Student: The target is a metal-dependent hydrolase from Gammaproteobacteria: MSKNASDVVKNNTSGAQREFPHSENVAVMPERRDLHFLPPADRICDWHKEGPNVTQFMNALSLLFPAGERMFIDAVRSYRDQIPDPDLKKAATAFIGQEAMHSREHIEYNELMAQAGLPAHKLDQFTWNLLDWIKQRSPKSLPLAATIALEHYTALMGDMLLRYPEMMAGSQEDFERMWRWHALEEVEHKAVAYDVYEKCIGRGPRNWAERTFAMSLATALFWPVLLSFYWQMTQADEKCRKEGWRGHLKMLNFTLGKQGFIRRMVPEWLSYFQYSFHPWQQNNADLLAELDGLVDDAEAAYATHH

The starting minibinder is: MSKYEQYYRLLKFARKKYAKKGFDVDKYYSSDTPEGKEKKEKYQELLVEVFLAFDKSTEEELIKFIEEYVKEQ

A model of the two together, with the target as the first chain:
């Protein structure tokens, strides 16, 4: 395990642009894990403590992962042979493994939605088609630039879910554990794709322009697609239909309210546009101390089902 | 069910092939021995390759790949 993660993060106190090391060493070495969460099918429409609309918002997010994480894997894998640093190459291999396991668990999760009569298969296929359509019309570096932009999003959302346990506490435990696991691994590997971009493509002004363009494009596509999926999920879900407009207000409060995670992540999102940006400038390595306990809990829960 | 039906069958096939070689992947799940960790890592690599290929190859091709992969272990 890298012991430099806290040291790297400590250098972020002044908004430090040039003092933060870029890809010189792997700040945190990710570890591949093969965990199973087995969330209960009968709770797919109401597992979140804040009710069915917040449940369907999280479910809509899950629908994006299989195709999105496949894009991440393909993008990083396409550059892996060019990586000159053996530690970064090891980290890229671990990243690929983590994303494949994320995809497997979310595919199983998303199937529970289809079994409940939600339009999961249709929405999943739309995501695969959209990303393939974009890839066919993109230069070869853009999928990796989009990957690092979306990894920043997932790292920020993961940080919020972990740092503010009240967002999830009281929810159904198997779903909560799965989302915490995914969040922890997104924080663990948040810089891997970024470091691959810098080492294999570059870090000059043109590269800043490409990665910030990719963030703008990702932002313009991610939120409308996510909100469209949310809307379709809520219209298909009897529990959400019974809540009516009040359910949508609960979702808006969960995301944009005073304690909402979107509102809280804005400063760190803006930091992506700094020329000197690096993902480990955000000081959140302390969250990773929970990984061993979570792994133990997941293994224990699996053993009781097996 | 979905495009993932082949993927699920291949995952189940891979686990069954390891079990026939005497490697119960669940028993190696928490292994601390160097040999147990290496076998777990090789299994995880197989899972990754299946995920990357399930929508690009026929099931028959991937079954053959899995058989050869496990045979080499």
């Amino acid at each position: 395990m890298s012991k430099n993660a806290s040291d790297v993060v400590k250098n972020n106190t002044s908004g430090a642009q040039r003092e933060f090391p870029h890809s010189e060493n792997v700040a945190v070495m990710p570890e591949r894990r093969d965990l199973h969460f087995l969330p209960p099918a009968d709770r797919i429409c109401d597992w979140h403590k804040e009710g069915p609309n917040v449940t369907q918002f999280m479910n809509a997010l899950s629908l994006l992962f299989p195709a999105g994480e496949r894009m991440f894997i393909d993008a990083v894998r396409s550059y892996r042979d060019q990586i000159p640093d053996p530690d970064l190459k090891k980290a890229a291999t671990a990243f690929i493994g983590q994303e494949a396991m994320h995809s497997r668990e979310h595919i199983e999760y998303n199937e529970l939605m289809a079994q409940a009569g939600l339009p999961a298969h249709k929405l999943d296929q739309f995501t695969w088609n959209l990303l393939d359509w974009i890839k066919q019309r993109s230069p070869k570096s853009l999928p990796l630039a989009a990957t690092i932009a979306l990894e920043h999003y997932t790292a920020l959302m993961g940080d919020m879910l972990l740092r503010y346990p009240e967002m999830m506490a009281g929810s159904q435990e198997d779903f909560e554990r799965m989302w915490r696991w995914h969040a922890l691994e997104e924080v663990e590997h948040k810089a891997v794709a970024y470091d691959v971009y810098e080492k294999c493509i570059g870090r000059g002004p043109r590269n800043w322009a490409e990665r910030t363009f990719a963030m703008s494009l990702a932002t313009a596509l991610f939120w409308p697609v996510l909100l469209s999926f949310y809307w379709q999920m809520t219209q298909a879900d009897e529990k959400c239909r019974k809540e009516g407009w009040r359910g949508h207000l609960k979702m808006l409060n969960f995301t944009l309210g005073k304690q909402g995670f979107i509102r809280r992540m804005v400063p760190e999102w803006l930091s992506y546009f700094q020329y000197s940006f690096h993902p480990w400038q955000q000081n959140n390595a302390d969250l990773l101390a929970e990984l061993d306990g979570l792994v133990d809990d997941a293994e224990a829960a699996y053993a009781t089902h097996h | 069910m979905s495009k993932y039906e082949q993927y699920y069958r291949l995952l189940k096939f891979a686990r069954k092939k390891y079990a026939k070689k005497g490697f119960d992947v669940d028993k190696y799940y928490s292994s601390d021995t160097p040999e147990g960790k290496e076998k777990k890592e090789k299994y995880q690599e197989l899972l990754v390759e299946v995920f990357l290929a399930f929508d690009k190859s026929t099931e028959e091709e991937l079954i053959k790949f899995i058989e050869e992969y496990v045979k080499e272990q």

Tutor: All structures and binding changes here are computed predictions, not laboratory measurements.

Student: How do you rate binder mutations M1->Q and D55->Y for affinity: positive, negative or null?

Tutor: Strongly negative, the predictions say. In the parent, our best design so far, D55 forms a salt bridge with target R70, while M1 only grazes the target. Tyrosine lacks the charge for that bridge, a possible cause, but this candidate cannot be placed reliably and neither mutation is isolated.

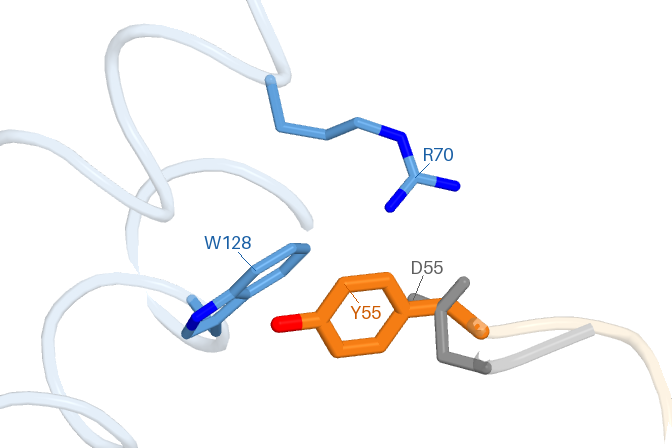
D55->Y overlaid on the parent's pose, with the old side chain gray, the new one orange, and target R70 and W128 blue. Here and below, any dashes link polar atoms that lie close in one sampled model; the text goes by what most predictions agree on, which may be fewer bonds.

Student: After R15->I, does binding go down?

Tutor: Yes, predicted binding falls sharply. R15 lightly brushes target H36 and Y302, whereas isoleucine finds no lasting contact. The binder shifts, and its Y8 leaves target I107. A long, positive side chain may suit this edge of the interface.

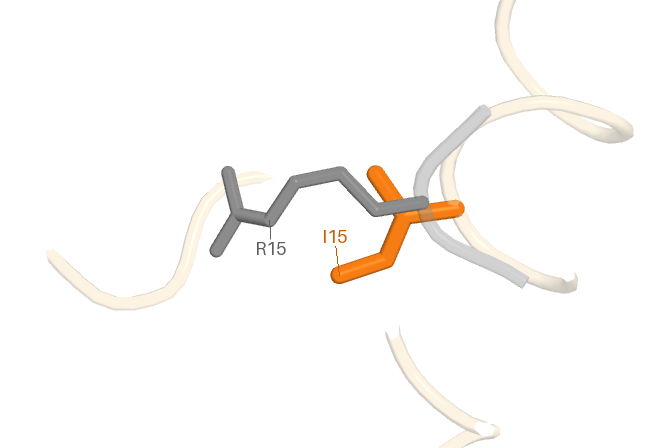
R15->I, with the parent overlaid on the new pose and no target residue near enough to draw.

Student: Is Y7->E with L52->I expected to enhance or reduce affinity?

Tutor: It is expected to reduce it. Y7, in helix 1, rests against target R104 and I107; glutamate meets I107 and W128 instead. In helix 3, I52 keeps leucine's packing with target I73 and R77 but loses the backbone hydrogen bond to R70. The binder moves, breaking its Y4 hydrogen bonds to target D124 and W128. Either mutation could be responsible.

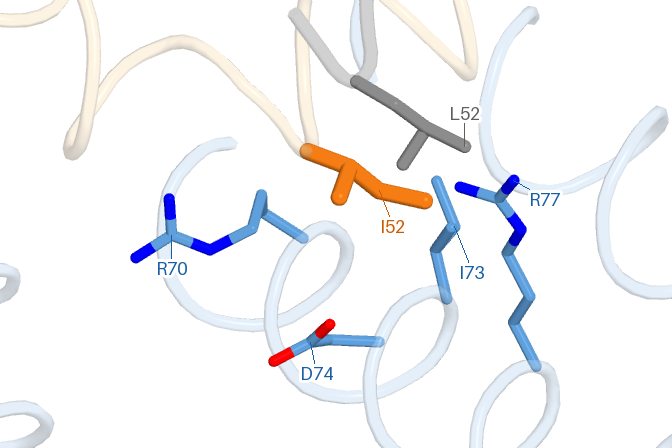
L52->I beside target R70, I73, D74 and R77.

Student: Would E41->D be worth keeping for binding?

Tutor: Not especially; predicted binding barely changes, so the parent stays. Both acids form a salt bridge from helix 3 to target R32, suggesting that either length serves.

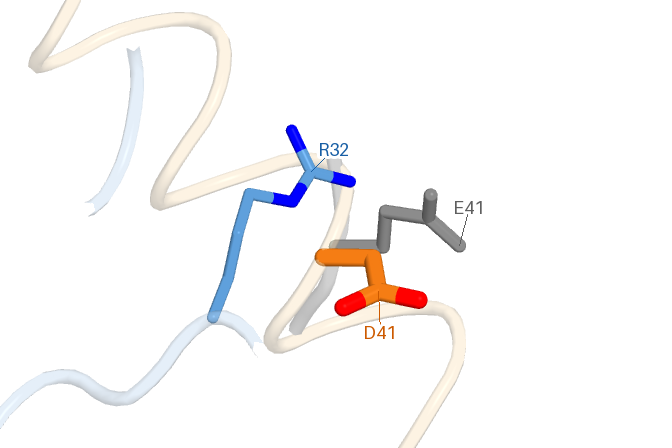
E41->D beside target R32.

Student: Suppose someone swaps in S2->M and L52->N. Is that an upgrade?

Tutor: No, a large predicted downgrade. The parent's S2 lies against target H121, and its L52 against target I73 and R77. Polar asparagine may suit that patch poorly, but the candidate has no trustworthy placement, so contacts cannot settle the cause.

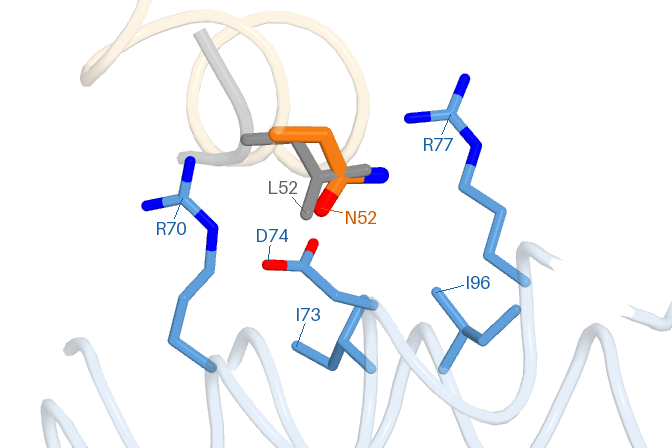
L52->N overlaid on the parent's pose, with target R70, I73, D74, R77 and I96.

Student: Is E45->D positive, negative or null for affinity?

Tutor: Positive, by prediction, and this candidate becomes the parent. Aspartate keeps the salt bridge from helix 3 to target R32, while binder E41 gains a backbone hydrogen bond to that arginine. The shorter acid perhaps lets the helix settle closer to the target loop.

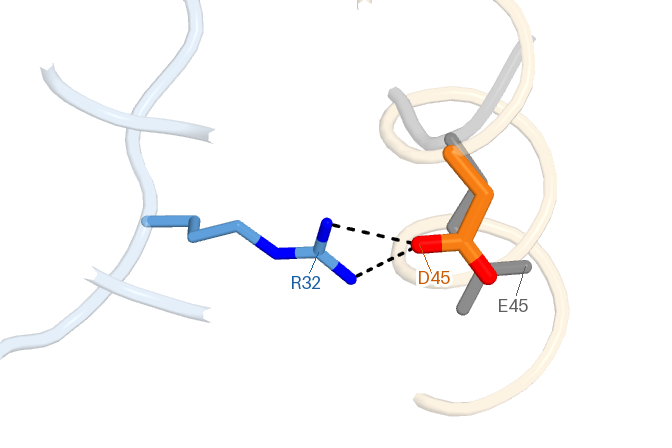
E45->D beside target R32.

Student: With Y29->R and Q44->M added, does binding drop?

Tutor: No, predicted binding rises, and both join D45 in the new parent. In helix 2, Y29 leans on target D34; arginine keeps that contact, hydrogen-bonds to D34's backbone and pairs with target E299. In helix 3, Q44 packs only against target R32, whereas flexible, nonpolar methionine also reaches R33, D34 and M101. Binder K40 gains a hydrogen bond to target R32's backbone too. Charge pairing and broader packing may both help, but their shares cannot be separated.

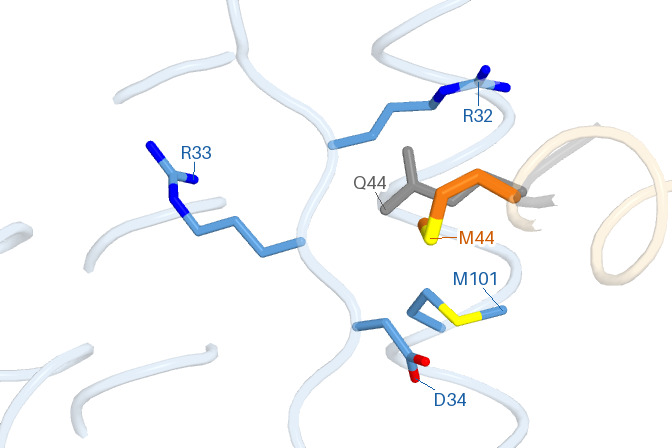
Q44->M among target R32, R33, D34 and M101.

Student: Should E41->Q with F51->V enhance affinity or reduce it?

Tutor: A large reduction is expected. Glutamine hydrogen-bonds to target R32 but gives up the salt bridge. F51, in helix 3, nestles among target R70, I73, A100 and S103, while little valine reaches only A100. Binder Y4 also loses its hydrogen bonds. Lost charge and an underfilled pocket are both plausible causes.

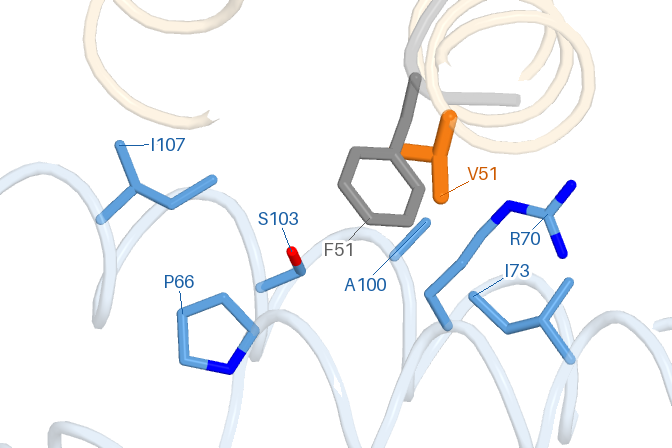
F51->V among target P66, R70, I73, A100, S103 and I107.

Student: If F51->Y and F54->T were adopted, would they be worth keeping?

Tutor: No, modelled binding declines steeply. Tyrosine keeps target A100 and S103, hydrogen-bonding to the latter, but loses R70 and I73. F54 only skims target R70, and threonine holds no stable contact. Binder S2 and Y4 lose contacts as well. The added hydroxyl may fit poorly, or threonine may weaken helix 3.

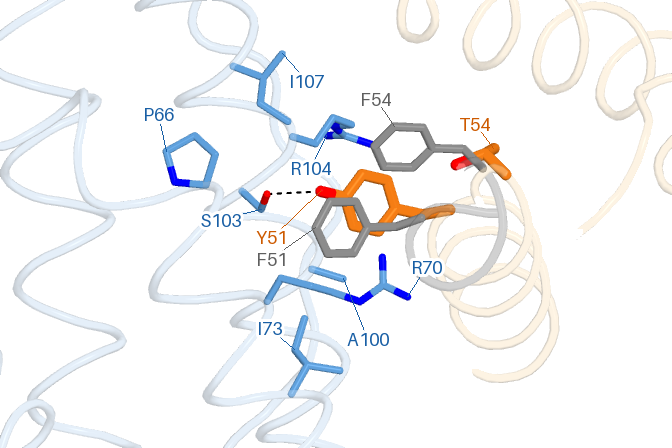
F51->Y and F54->T, with target residues including R70, I73, A100 and S103.

Student: Would swapping in Y8->W and F51->L be an upgrade?

Tutor: No, a major downgrade in predicted binding. Position 8 trades target I107 for H36 and R104. Leucine keeps target A100 but meets M101 and R104 in place of R70, I73 and S103. The whole binder shifts, suggesting that shape matters beyond hydrophobicity, though neither mutation can be blamed alone.

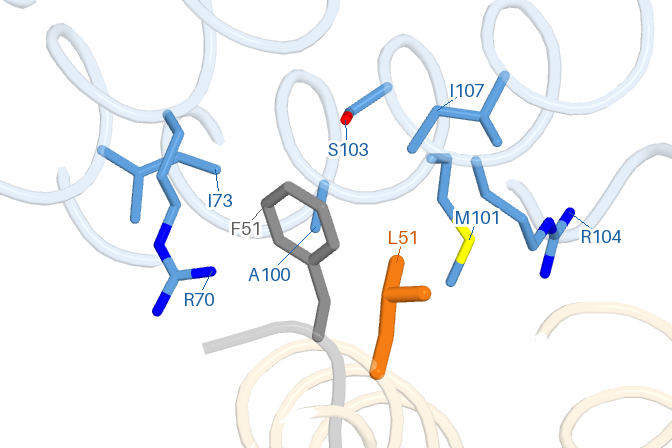
F51->L, with target residues including R70, I73, A100, M101 and R104.

Student: How would you rate M44->F with V48->Y for affinity?

Tutor: Strongly negative, as modelled. Phenylalanine retains target R32, R33 and D34 but loses methionine's contact with M101. V48 sits loosely by target I96, G97 and A100; tyrosine presses against I96 and hydrogen-bonds to target R80. Meanwhile, binder R15 and K40 lose their hydrogen bonds to target Y302 and R32, respectively. The rings may be too bulky here.

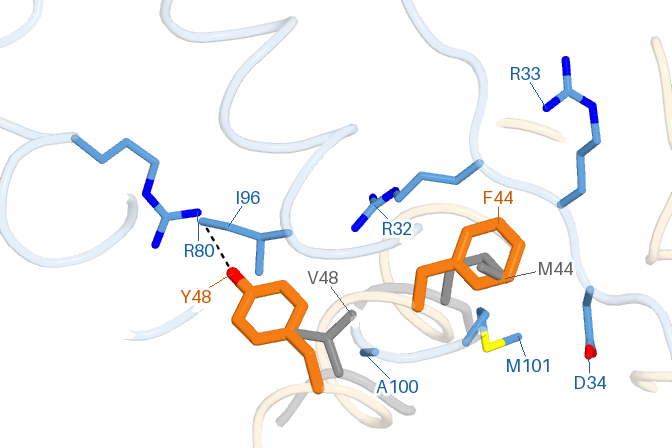
M44->F and V48->Y, with target residues including R32, D34, R80, I96 and M101.

Student: Does binding go down after E59->S?

Tutor: No, it is predicted to stay about level, and the parent is retained. Neither side chain at this helix 4 position steadily engages the target. Elsewhere, binder L52 gains a backbone hydrogen bond to target R70, while binder R29 loses its bridge to target E299.

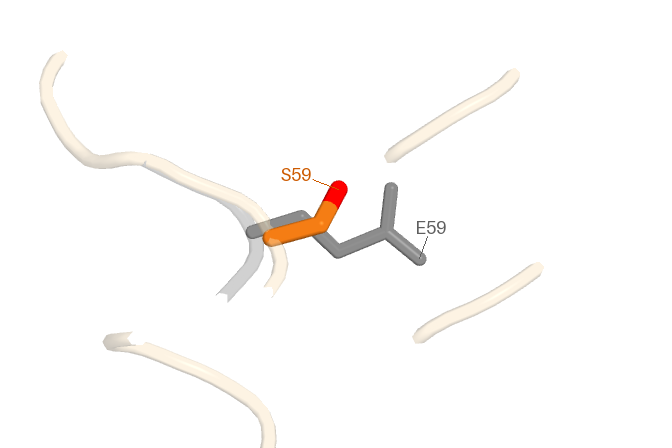
E59->S, with no target residue close enough to show.

Student: Is L47->R expected to be enhancing or reducing?

Tutor: Expected to be strongly reducing. L47, in helix 3, lies against target M101. Arginine keeps that contact and gains a salt bridge to target D34, but comes close to positive target R104. Binder S2, R15 and R29 each lose an interaction. Repulsion and those losses probably outweigh the new bridge.

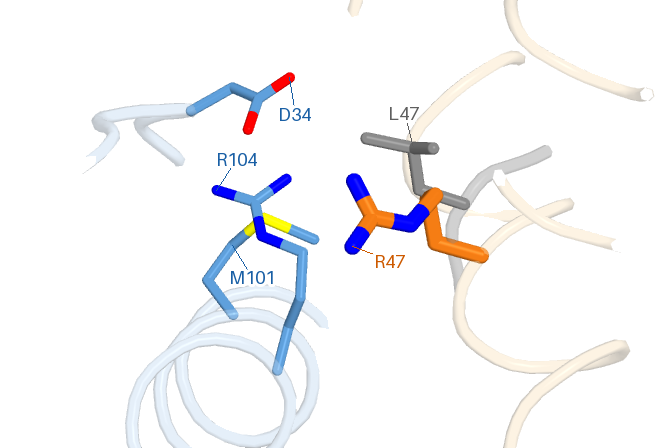
L47->R beside target D34, M101 and R104.

Student: Suppose K3->R and R15->K go in. Is that an upgrade?

Tutor: No, more of a wash in the predictions, so neither is kept. In the opening loop, arginine turns K3's glancing contact with target W128 into packing, while K15 loses arginine's hydrogen bond to target Y302. The effects may cancel, or both may be small.

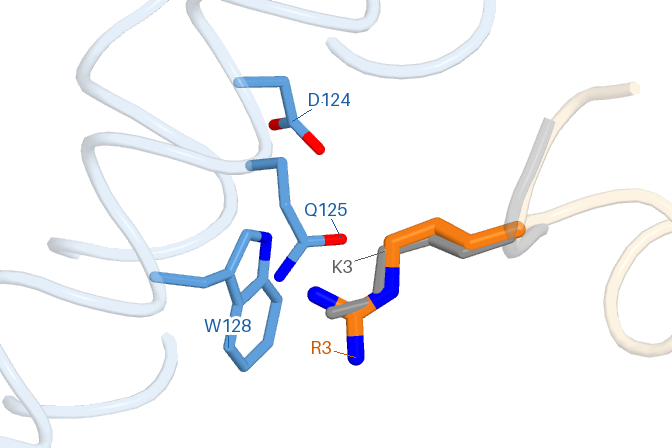
K3->R beside target D124, Q125 and W128.

Student: Which design comes out best?

Tutor: The one carrying Y29->R, Q44->M and E45->D, with a confidently modelled interface and better predicted binding than the start: MSKYEQYYRLLKFARKKYAKKGFDVDKYRSSDTPEGKEKKEKYMDLLVEVFLAFDKSTEEELIKFIEEYVKEQ

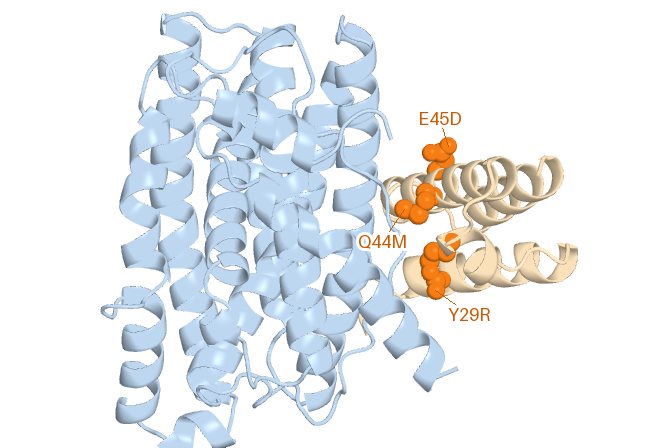
The final complex, with the target pale blue, the binder pale orange, and Y29->R, Q44->M and E45->D as orange spheres.

Student: What does this target want from a binder?

Tutor: The predictions favor acids at binder positions 41 and 45 facing target R32, with aspartate preferred at 45. They favor binder R29 and M44 together, the first pairing with target E299 and the second spanning the target's R32 loop and M101.

The favored hydrophobic center has binder L47 on target M101, and binder F51 and L52 around target I73, flanked by salt bridges from binder E49 and D55 to target R77 and R70. Binder tyrosines 4, 7 and 8 gather around target I107, with Y4 hydrogen-bonding to target D124 and W128. Binder position 15 seems to prefer a long, positive side chain.

The predictions argue against isoleucine at 15, arginine at 47, and paired aromatic rings at 44 and 48. Every candidate replacing F51 or L52 also fares worse, though always alongside another mutation, so keeping both is the cautious choice.